Interviewer: The target is a colicin E3/pyocin S6 family cytotoxin: MLANQRNRTLGLSKYIPAPKDLPGYPDAVSVKRKTPVQGGGMLRKRWKLKGGCICEWDSQHGEVEMYTKRGKHMGAFDPQTGAAIPGKGADPTRMIEP

The starting binder is a nanobody: QVQLQESGGGLVQAGGSLKLSCTASGLLSEFAAAGWFRQIARKKREFVASIEIDGGSTNYLDSVKGRFIISRDDAKNTLYLQMNSLKPEDTAVYYCAASLTLRGIYTPERWAYWGQGTQVTVSS

Predicted complex (target, then binder):
């Protein structure tokens, strides 16, 4: 009843659970998680696409973070459409373990 | 931010040949696919050719099969489109593109990275 209201009142971070499937990436296959979330307590949900690119779930925004097969960040993408999200492009300083 | 740059466009007589090149600021080998689209005036961009980065599998628009050859040189980080037996109908702006996915390769909206385009004009 009040958990969502309490979170809003306290200014707590939004959490969007990882979906089972990614309609925008129908070839995505769930793989072993490797990337710690900010704060270090849990690992991000991860998929691999045909072609070798890696998607990780952004539970704060409900988006997929896309990485190349070598772990280079390529931006945020919509899980439903596969479209790039404006203003959330590649950050060359971000790398993950492939 | 990955940037793509085309070169090699120009004016050529029907029946002639041109070879387009595309270079990238980041490694093309990091992508799932690379390809070429073209835009005839006032029309939507149309798929021309693609190559899968792993394995080298190619796809072509039916009207260019046998005349156009897509290839890449990993050492030079360069994508090519050899265009032979050119027809006036091939006149267009040609775009290099790169994709993080192998799905939907015929649909321009599925490609996240684009060059500025190079004009190819085929005269009668």

How does it sit?

Designer: The structures and outcomes here are unverified model predictions, not measurements. Numbering runs sequentially along each chain.

In CDR1, Ser29 and Glu30 make polar contacts with the target's Thr68–Lys69–Arg70 loop, while Phe31 rests on target Met74 and Ala32 on target Gly51. CDR2's Asp54 forms a salt bridge with target Lys69. In CDR3, Leu100 nestles against target Cys53, Met66, Met74 and Phe77, flanked by the binder's Ala112 and Tyr113. Arg110 hydrogen-bonds to the target backbone at Gly24 and Thr81.

Interviewer: Could D54T weaken the interaction?

Designer: Yes, it likely does. Asp54 pairs with target Lys69, whereas neutral threonine only grazes it, suggesting that the charge matters. The starting design remains the current lead.

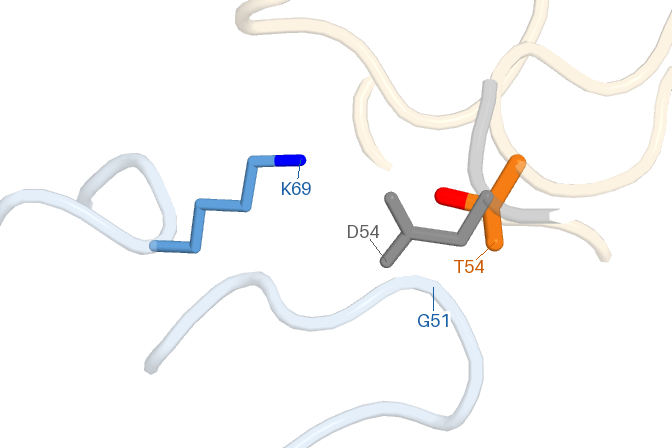
D54T near target Gly51 and Lys69, with the old side chain gray, the new one orange and target residues blue. Only one of the repeated predictions is pictured each time, with dashes for its possible hydrogen bonds; the discussion ignores those that don't recur across predictions.

Interviewer: Is binding lower or higher after R103T/A112K?

Designer: Higher, in the prediction, so this candidate becomes the current lead. Thr103 keeps arginine's contact with target Asp27 and adds a hydrogen bond. Lys112 still lies against target Phe77 but also reaches the Gly82 backbone. Binder Thr101 and Leu102 gain hydrogen bonds, although Arg110 loses its bond to target Thr81. Either mutation could be responsible.

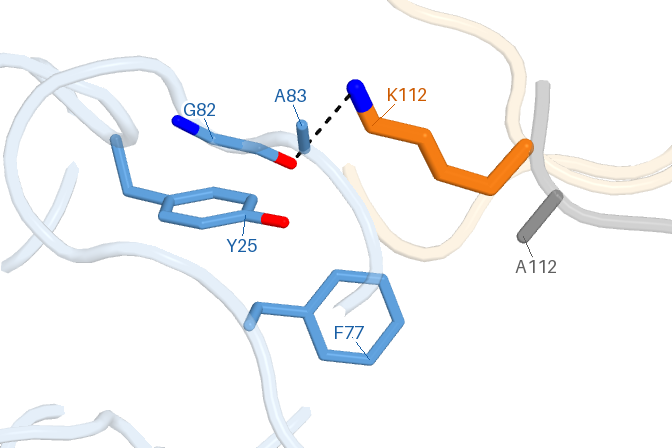
A112K beside target Tyr25, Phe77, Gly82 and Ala83.

Interviewer: Good or bad for binding: T101D/K112F?

Designer: Good, the model says, and both are carried forward. Position 101 trades target Asp27 and Leu49 for Tyr25. Phe112 gives up lysine's hydrogen bond but spreads across target Phe77, Ala83 and Ala84, a nonpolar patch that plausibly suits a ring. Binder Thr103 shifts to target Pro26, and Arg110 regains Thr81. The mutations' shares cannot be separated.

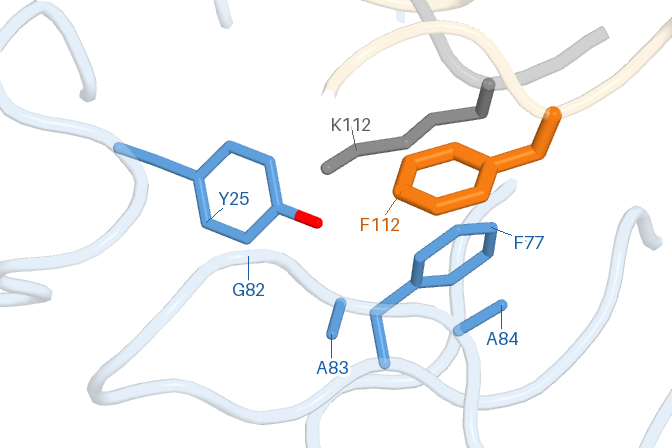
K112F among target Tyr25, Phe77, Gly82, Ala83 and Ala84.

Interviewer: Is L27Q/R110T worse at binding than the current lead?

Designer: Yes, it is predicted to be far worse. Neither new residue holds a steady contact. Binder Leu27 only brushed target Arg70, but Arg110 bonded to the target backbone, so I suspect that loss matters more: threonine lacks the reach. Binder Asp101 also ends up near the like-charged target Asp27.

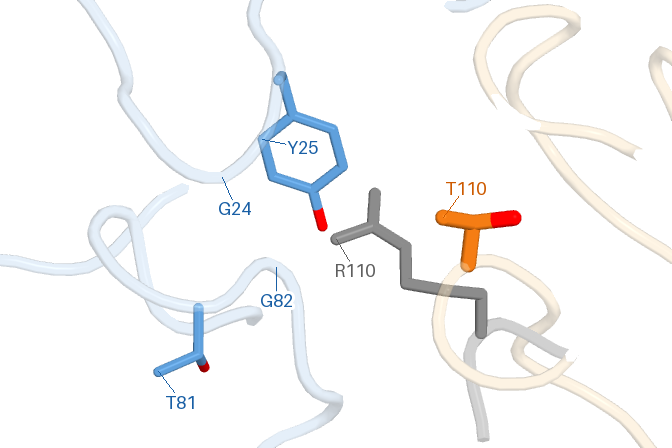
R110T near target Gly24, Tyr25, Thr81 and Gly82.

Interviewer: Help me understand how S29E/L100Y affects recognition.

Designer: Predicted recognition suffers badly, and the model finds no reliable placement. In the current lead, Ser29 hydrogen-bonds to target Lys69 and Arg70, and Leu100 fits a hydrophobic patch. Tyrosine may be too bulky there, but without a trustworthy structure that is a guess.

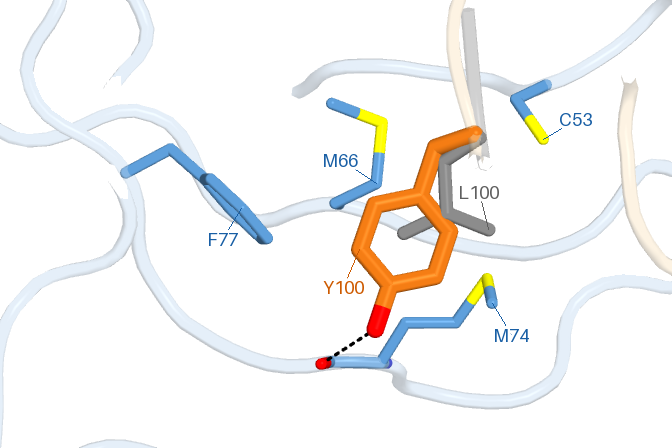
L100Y with target Cys53, Met66, Met74 and Phe77.

Interviewer: Choose a label for E30D: beneficial, detrimental or neutral.

Designer: Beneficial, as computed, making it the current lead. Aspartate gives up glutamate's hydrogen bond to target Thr68, stays against Thr68 and Arg70, and forms salt bridges with Arg70 and Lys72. The shorter side chain seems to place its charge better between these basic residues.

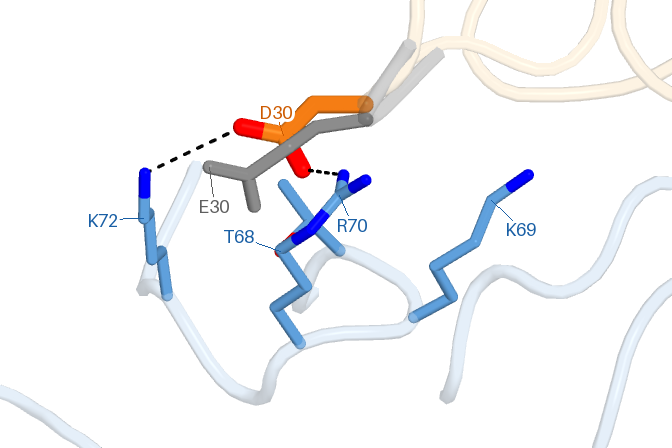
E30D beside target Thr68, Lys69, Arg70 and Lys72.

Interviewer: Might A32Y/D54S weaken the interaction?

Designer: Yes, probably severely, and no dependable binding arrangement emerges. Ala32 sits against target Gly51, where a ring may not fit, and serine cannot reproduce Asp54's salt bridge to target Lys69. Both could contribute.

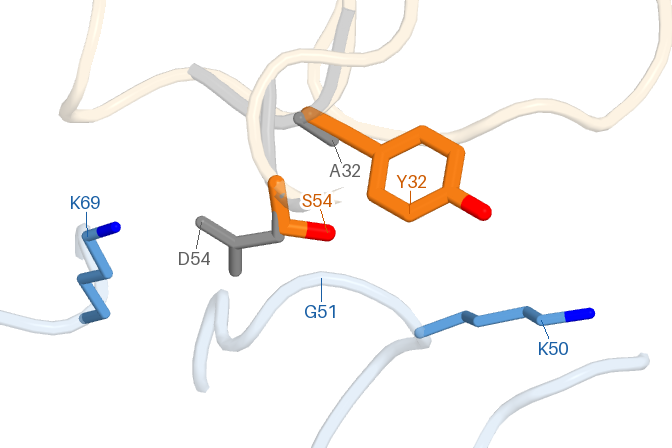
A32Y/D54S with target Lys50, Gly51 and Lys69.

Interviewer: Does binding go down or up with D54W/L100Y?

Designer: Far down, in the model, which cannot dock this candidate convincingly. Tryptophan removes the acid facing target Lys69, and tyrosine replaces the well-fitted Leu100. Both candidates containing L100Y fare badly, which casts suspicion on it, though each carries another mutation.

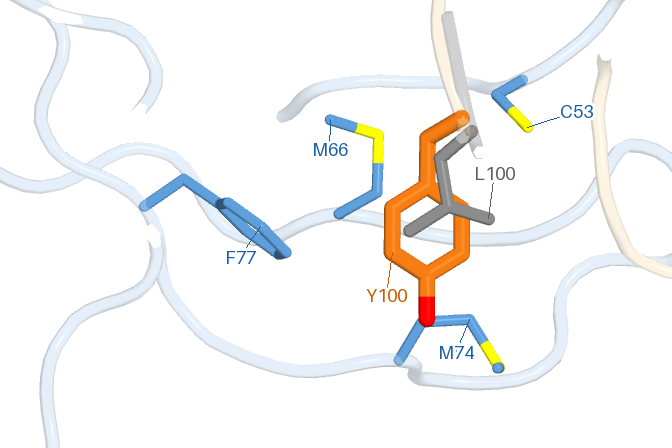
L100Y alongside target Cys53, Met66, Met74 and Phe77.

Interviewer: Is T103R/F112I good or bad for binding?

Designer: Very bad, by prediction. Arg103 extends threonine's contact with target Pro26 to Tyr25 and Gly24, even adding a hydrogen bond. Ile112, however, keeps target Phe77 while losing Ala83 and Ala84. Perhaps the ring's coverage outweighs arginine's gains, but the pair leaves that unsettled.

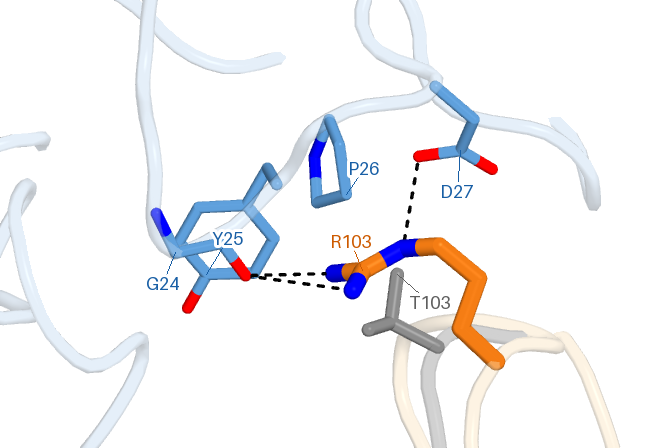
T103R beside target Gly24, Tyr25, Pro26 and Asp27.

Interviewer: Is the D101I candidate a poorer binder than the current lead?

Designer: Yes, it is expected to be poorer. Isoleucine touches target Tyr25 just as aspartate does, so the local contact doesn't explain it. Binder Thr103 moves from target Pro26 to Asp27, and Phe112 loses target Ala83 and Ala84, hinting that aspartate helps shape CDR3.

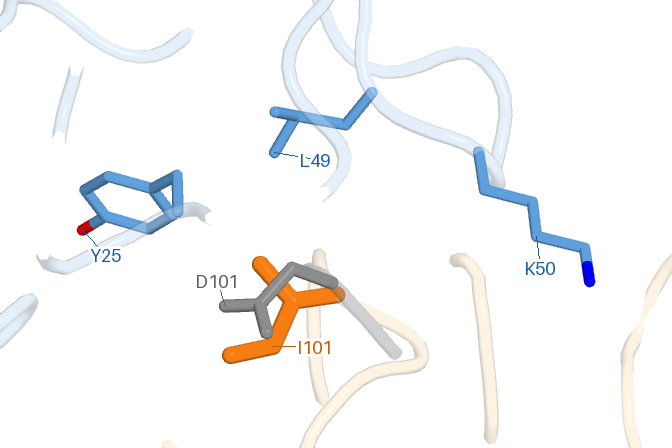
D101I near target Tyr25, Leu49 and Lys50.

Interviewer: What does F31N/D101Y do to recognition?

Designer: It suffers greatly in the prediction. Tyr101 keeps target Tyr25 and adds Leu49 and a hydrogen bond to the Asp27 backbone. But Asn31 abandons phenylalanine's contact with target Met74 and merely skims Lys69, while binder Phe112 loses target Ala84. Lost hydrophobic packing is a plausible cause, though either mutation may hurt.

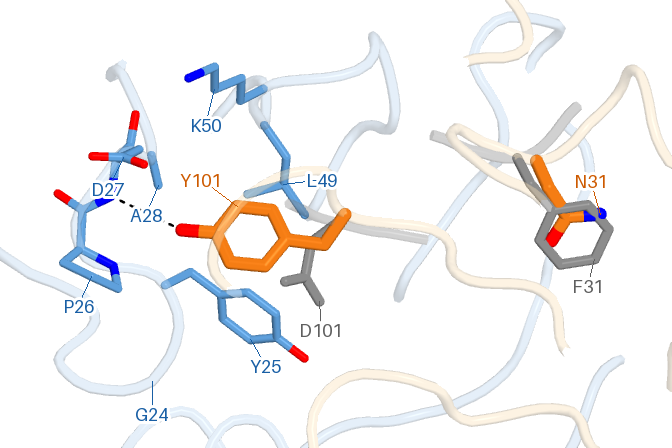
F31N/D101Y with target Gly24, Tyr25, Pro26, Asp27, Ala28, Leu49 and Lys50.

Interviewer: Would you label Y113N beneficial, detrimental or neutral?

Designer: Strongly detrimental, as modelled. Tyr113 lies against target Met74, whereas asparagine makes no lasting contact, and the neighbouring Phe112 slips off target Ala83 and Ala84. Methionine's flexible, nonpolar side chain pairs well with aromatic rings, and a small amide is probably a poor substitute.

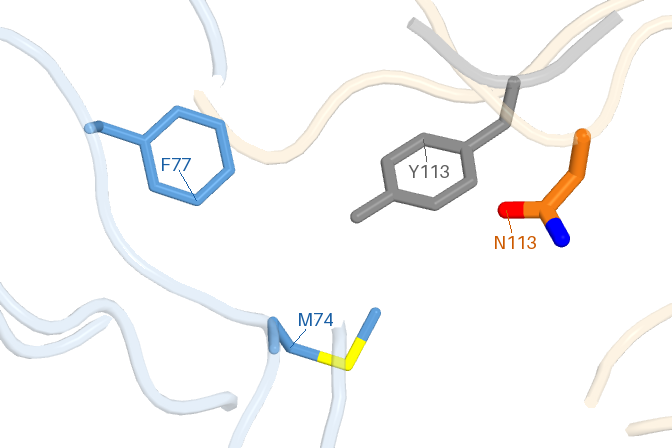
Y113N near target Met74 and Phe77.

Interviewer: Could D30S/F112A loosen the interaction?

Designer: Yes, it likely weakens it greatly, leaving the binder's position uncertain. Serine lacks the charge that pairs with target Arg70 and Lys72, and alanine lacks the ring covering target Phe77, Ala83 and Ala84. Weakening separate parts of the interface together may be too much.

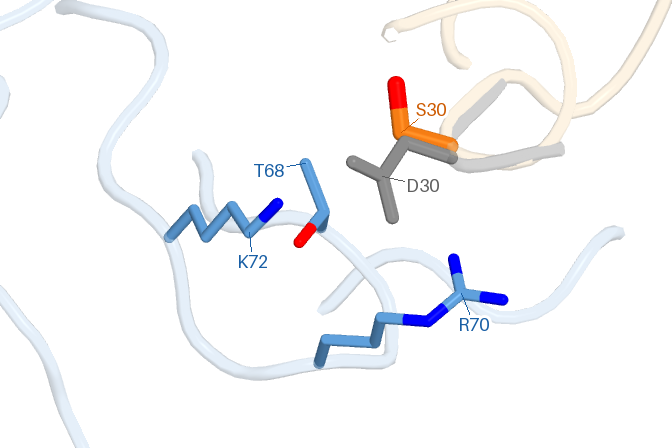
D30S with target Thr68, Arg70 and Lys72, the variant overlaid on the earlier design's pose.

Interviewer: Is binding lower or higher with D30N/D101L?

Designer: Much lower, the model predicts. Asn30 still touches target Thr68 and hydrogen-bonds to Arg70, but the salt bridges vanish. Leu101 retains target Tyr25, while binder Leu100 loses target Phe77 and Phe112 loses Ala83. The missing charge at 30 probably matters, although D101I suggests the other mutation also has a cost.

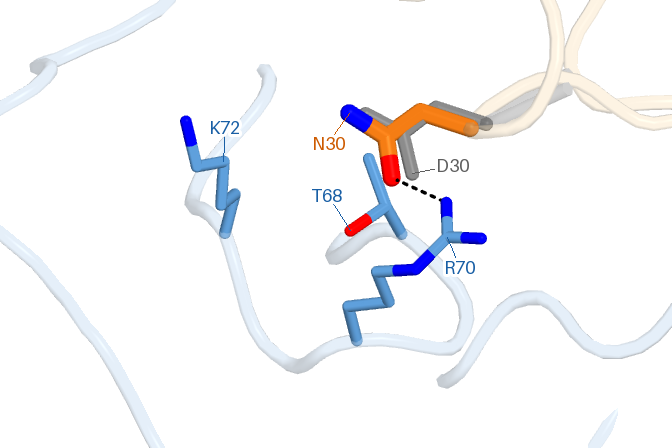
D30N beside target Thr68, Arg70 and Lys72.

Interviewer: Good or bad: A32P/F112D?

Designer: Very bad for predicted binding. Pro32 keeps alanine's contact with target Gly51 and adds Cys53, but binder Ser29 loses a hydrogen bond to target Arg70. Asp112 hardly reaches target Phe77 and Gly82, and a charged group seems ill suited to the nonpolar surface that phenylalanine covers.

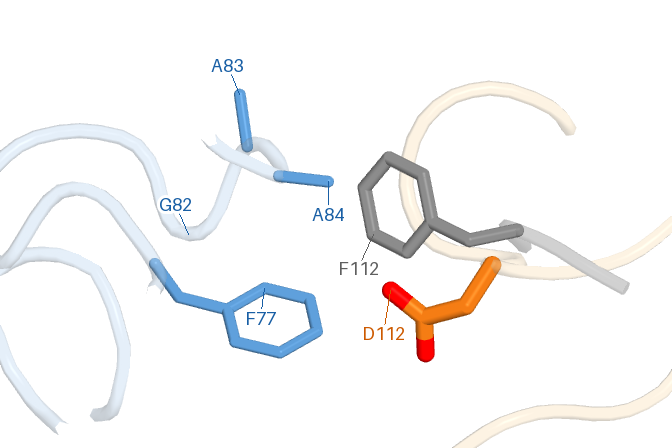
F112D near target Phe77, Gly82, Ala83 and Ala84.

Interviewer: Does A32P/D54I bind worse than the current lead?

Designer: Yes, far worse in the model. Pro32 again adds target Cys53, and Ser29 again loses its bond to target Arg70, so rigid proline may distort CDR1. Ile54 forfeits the salt bridge to target Lys69 and only brushes Gly51. Neither mutation is isolated here.

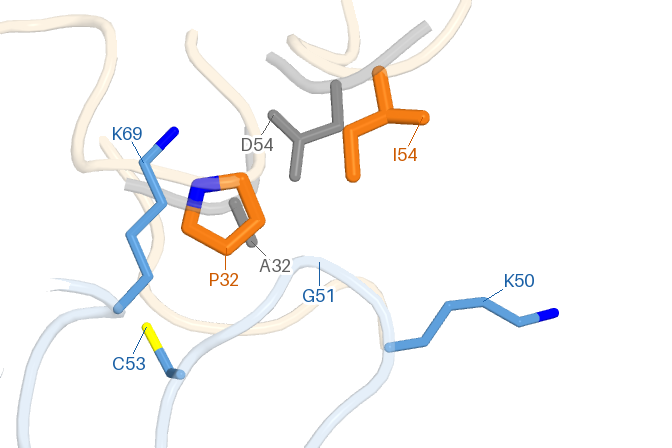
A32P/D54I with target Lys50, Gly51, Cys53 and Lys69.

Interviewer: How should I understand the effect of Y113P on recognition?

Designer: Predicted recognition drops sharply. Proline loses tyrosine's contact with target Met74 and finds no stable replacement, while binder Phe112 loses target Ala83. Proline may also strain the backbone, but the similar result with asparagine points to the missing ring.

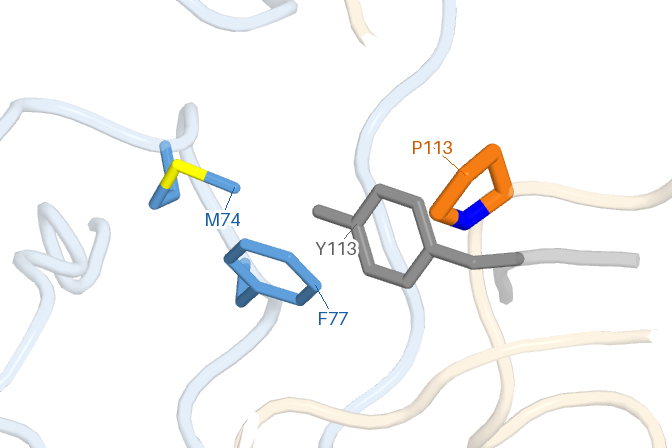
Y113P near target Met74 and Phe77.

Interviewer: Pick a label for S29T/D54E: beneficial, detrimental or neutral.

Designer: Neutral, by prediction, so the current lead stays. Thr29 preserves serine's hydrogen bonds and adds a backbone bond to target Arg70, and Glu54 keeps the salt bridge to target Lys69. Retaining a hydroxyl and an acid appears sufficient.

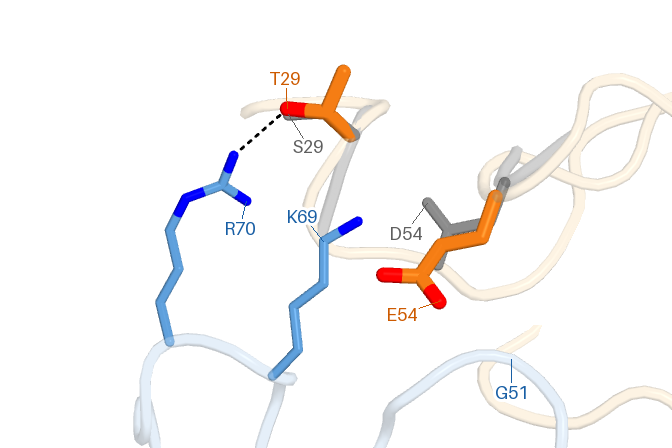
S29T/D54E with target Gly51, Lys69 and Arg70.

Interviewer: Which design comes out best?

Designer: The one carrying E30D/T101D/R103T/A112F, with a confidently modelled interface and far better predicted binding than the start: QVQLQESGGGLVQAGGSLKLSCTASGLLSDFAAAGWFRQIARKKREFVASIEIDGGSTNYLDSVKGRFIISRDDAKNTLYLQMNSLKPEDTAVYYCAASLDLTGIYTPERWFYWGQGTQVTVSS

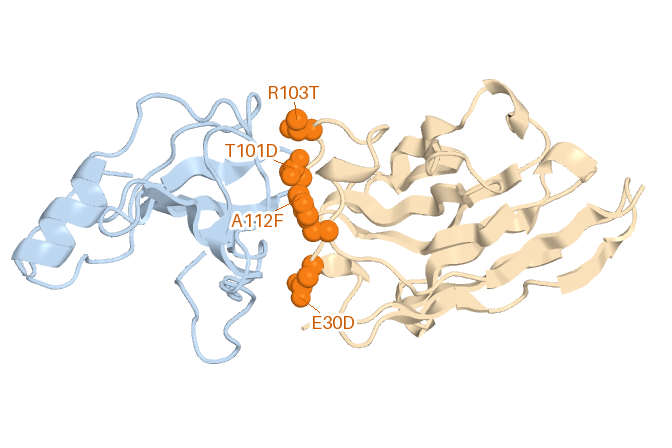
The final complex, with the target pale blue, the binder pale orange and side chains that differ from the start as orange spheres.

Interviewer: What does this target want from a binder?

Designer: The predictions favor acids facing its basic loop: aspartate at binder position 30 for target Arg70 and Lys72, and aspartate or glutamate at 54 for target Lys69, with serine or threonine at 29.

They also favor nonpolar cover for the target surface around Met74 and Phe77, supplied by the binder's Phe31, Leu100, Phe112 and Tyr113. Binder Arg110 reaches the target backbone, and Asp101 and Thr103 sit by target Tyr25 and Pro26. The clearest evidence concerns 30, 54, 101 and 113, each changed alone. The rest comes from paired mutations.

The predictions discourage neutralizing those acids, removing the aromatic rings, shortening Arg110, or putting tyrosine at 100 or tyrosine or proline at 32. Extra contacts in one spot count for little when the established salt bridges or packing are lost.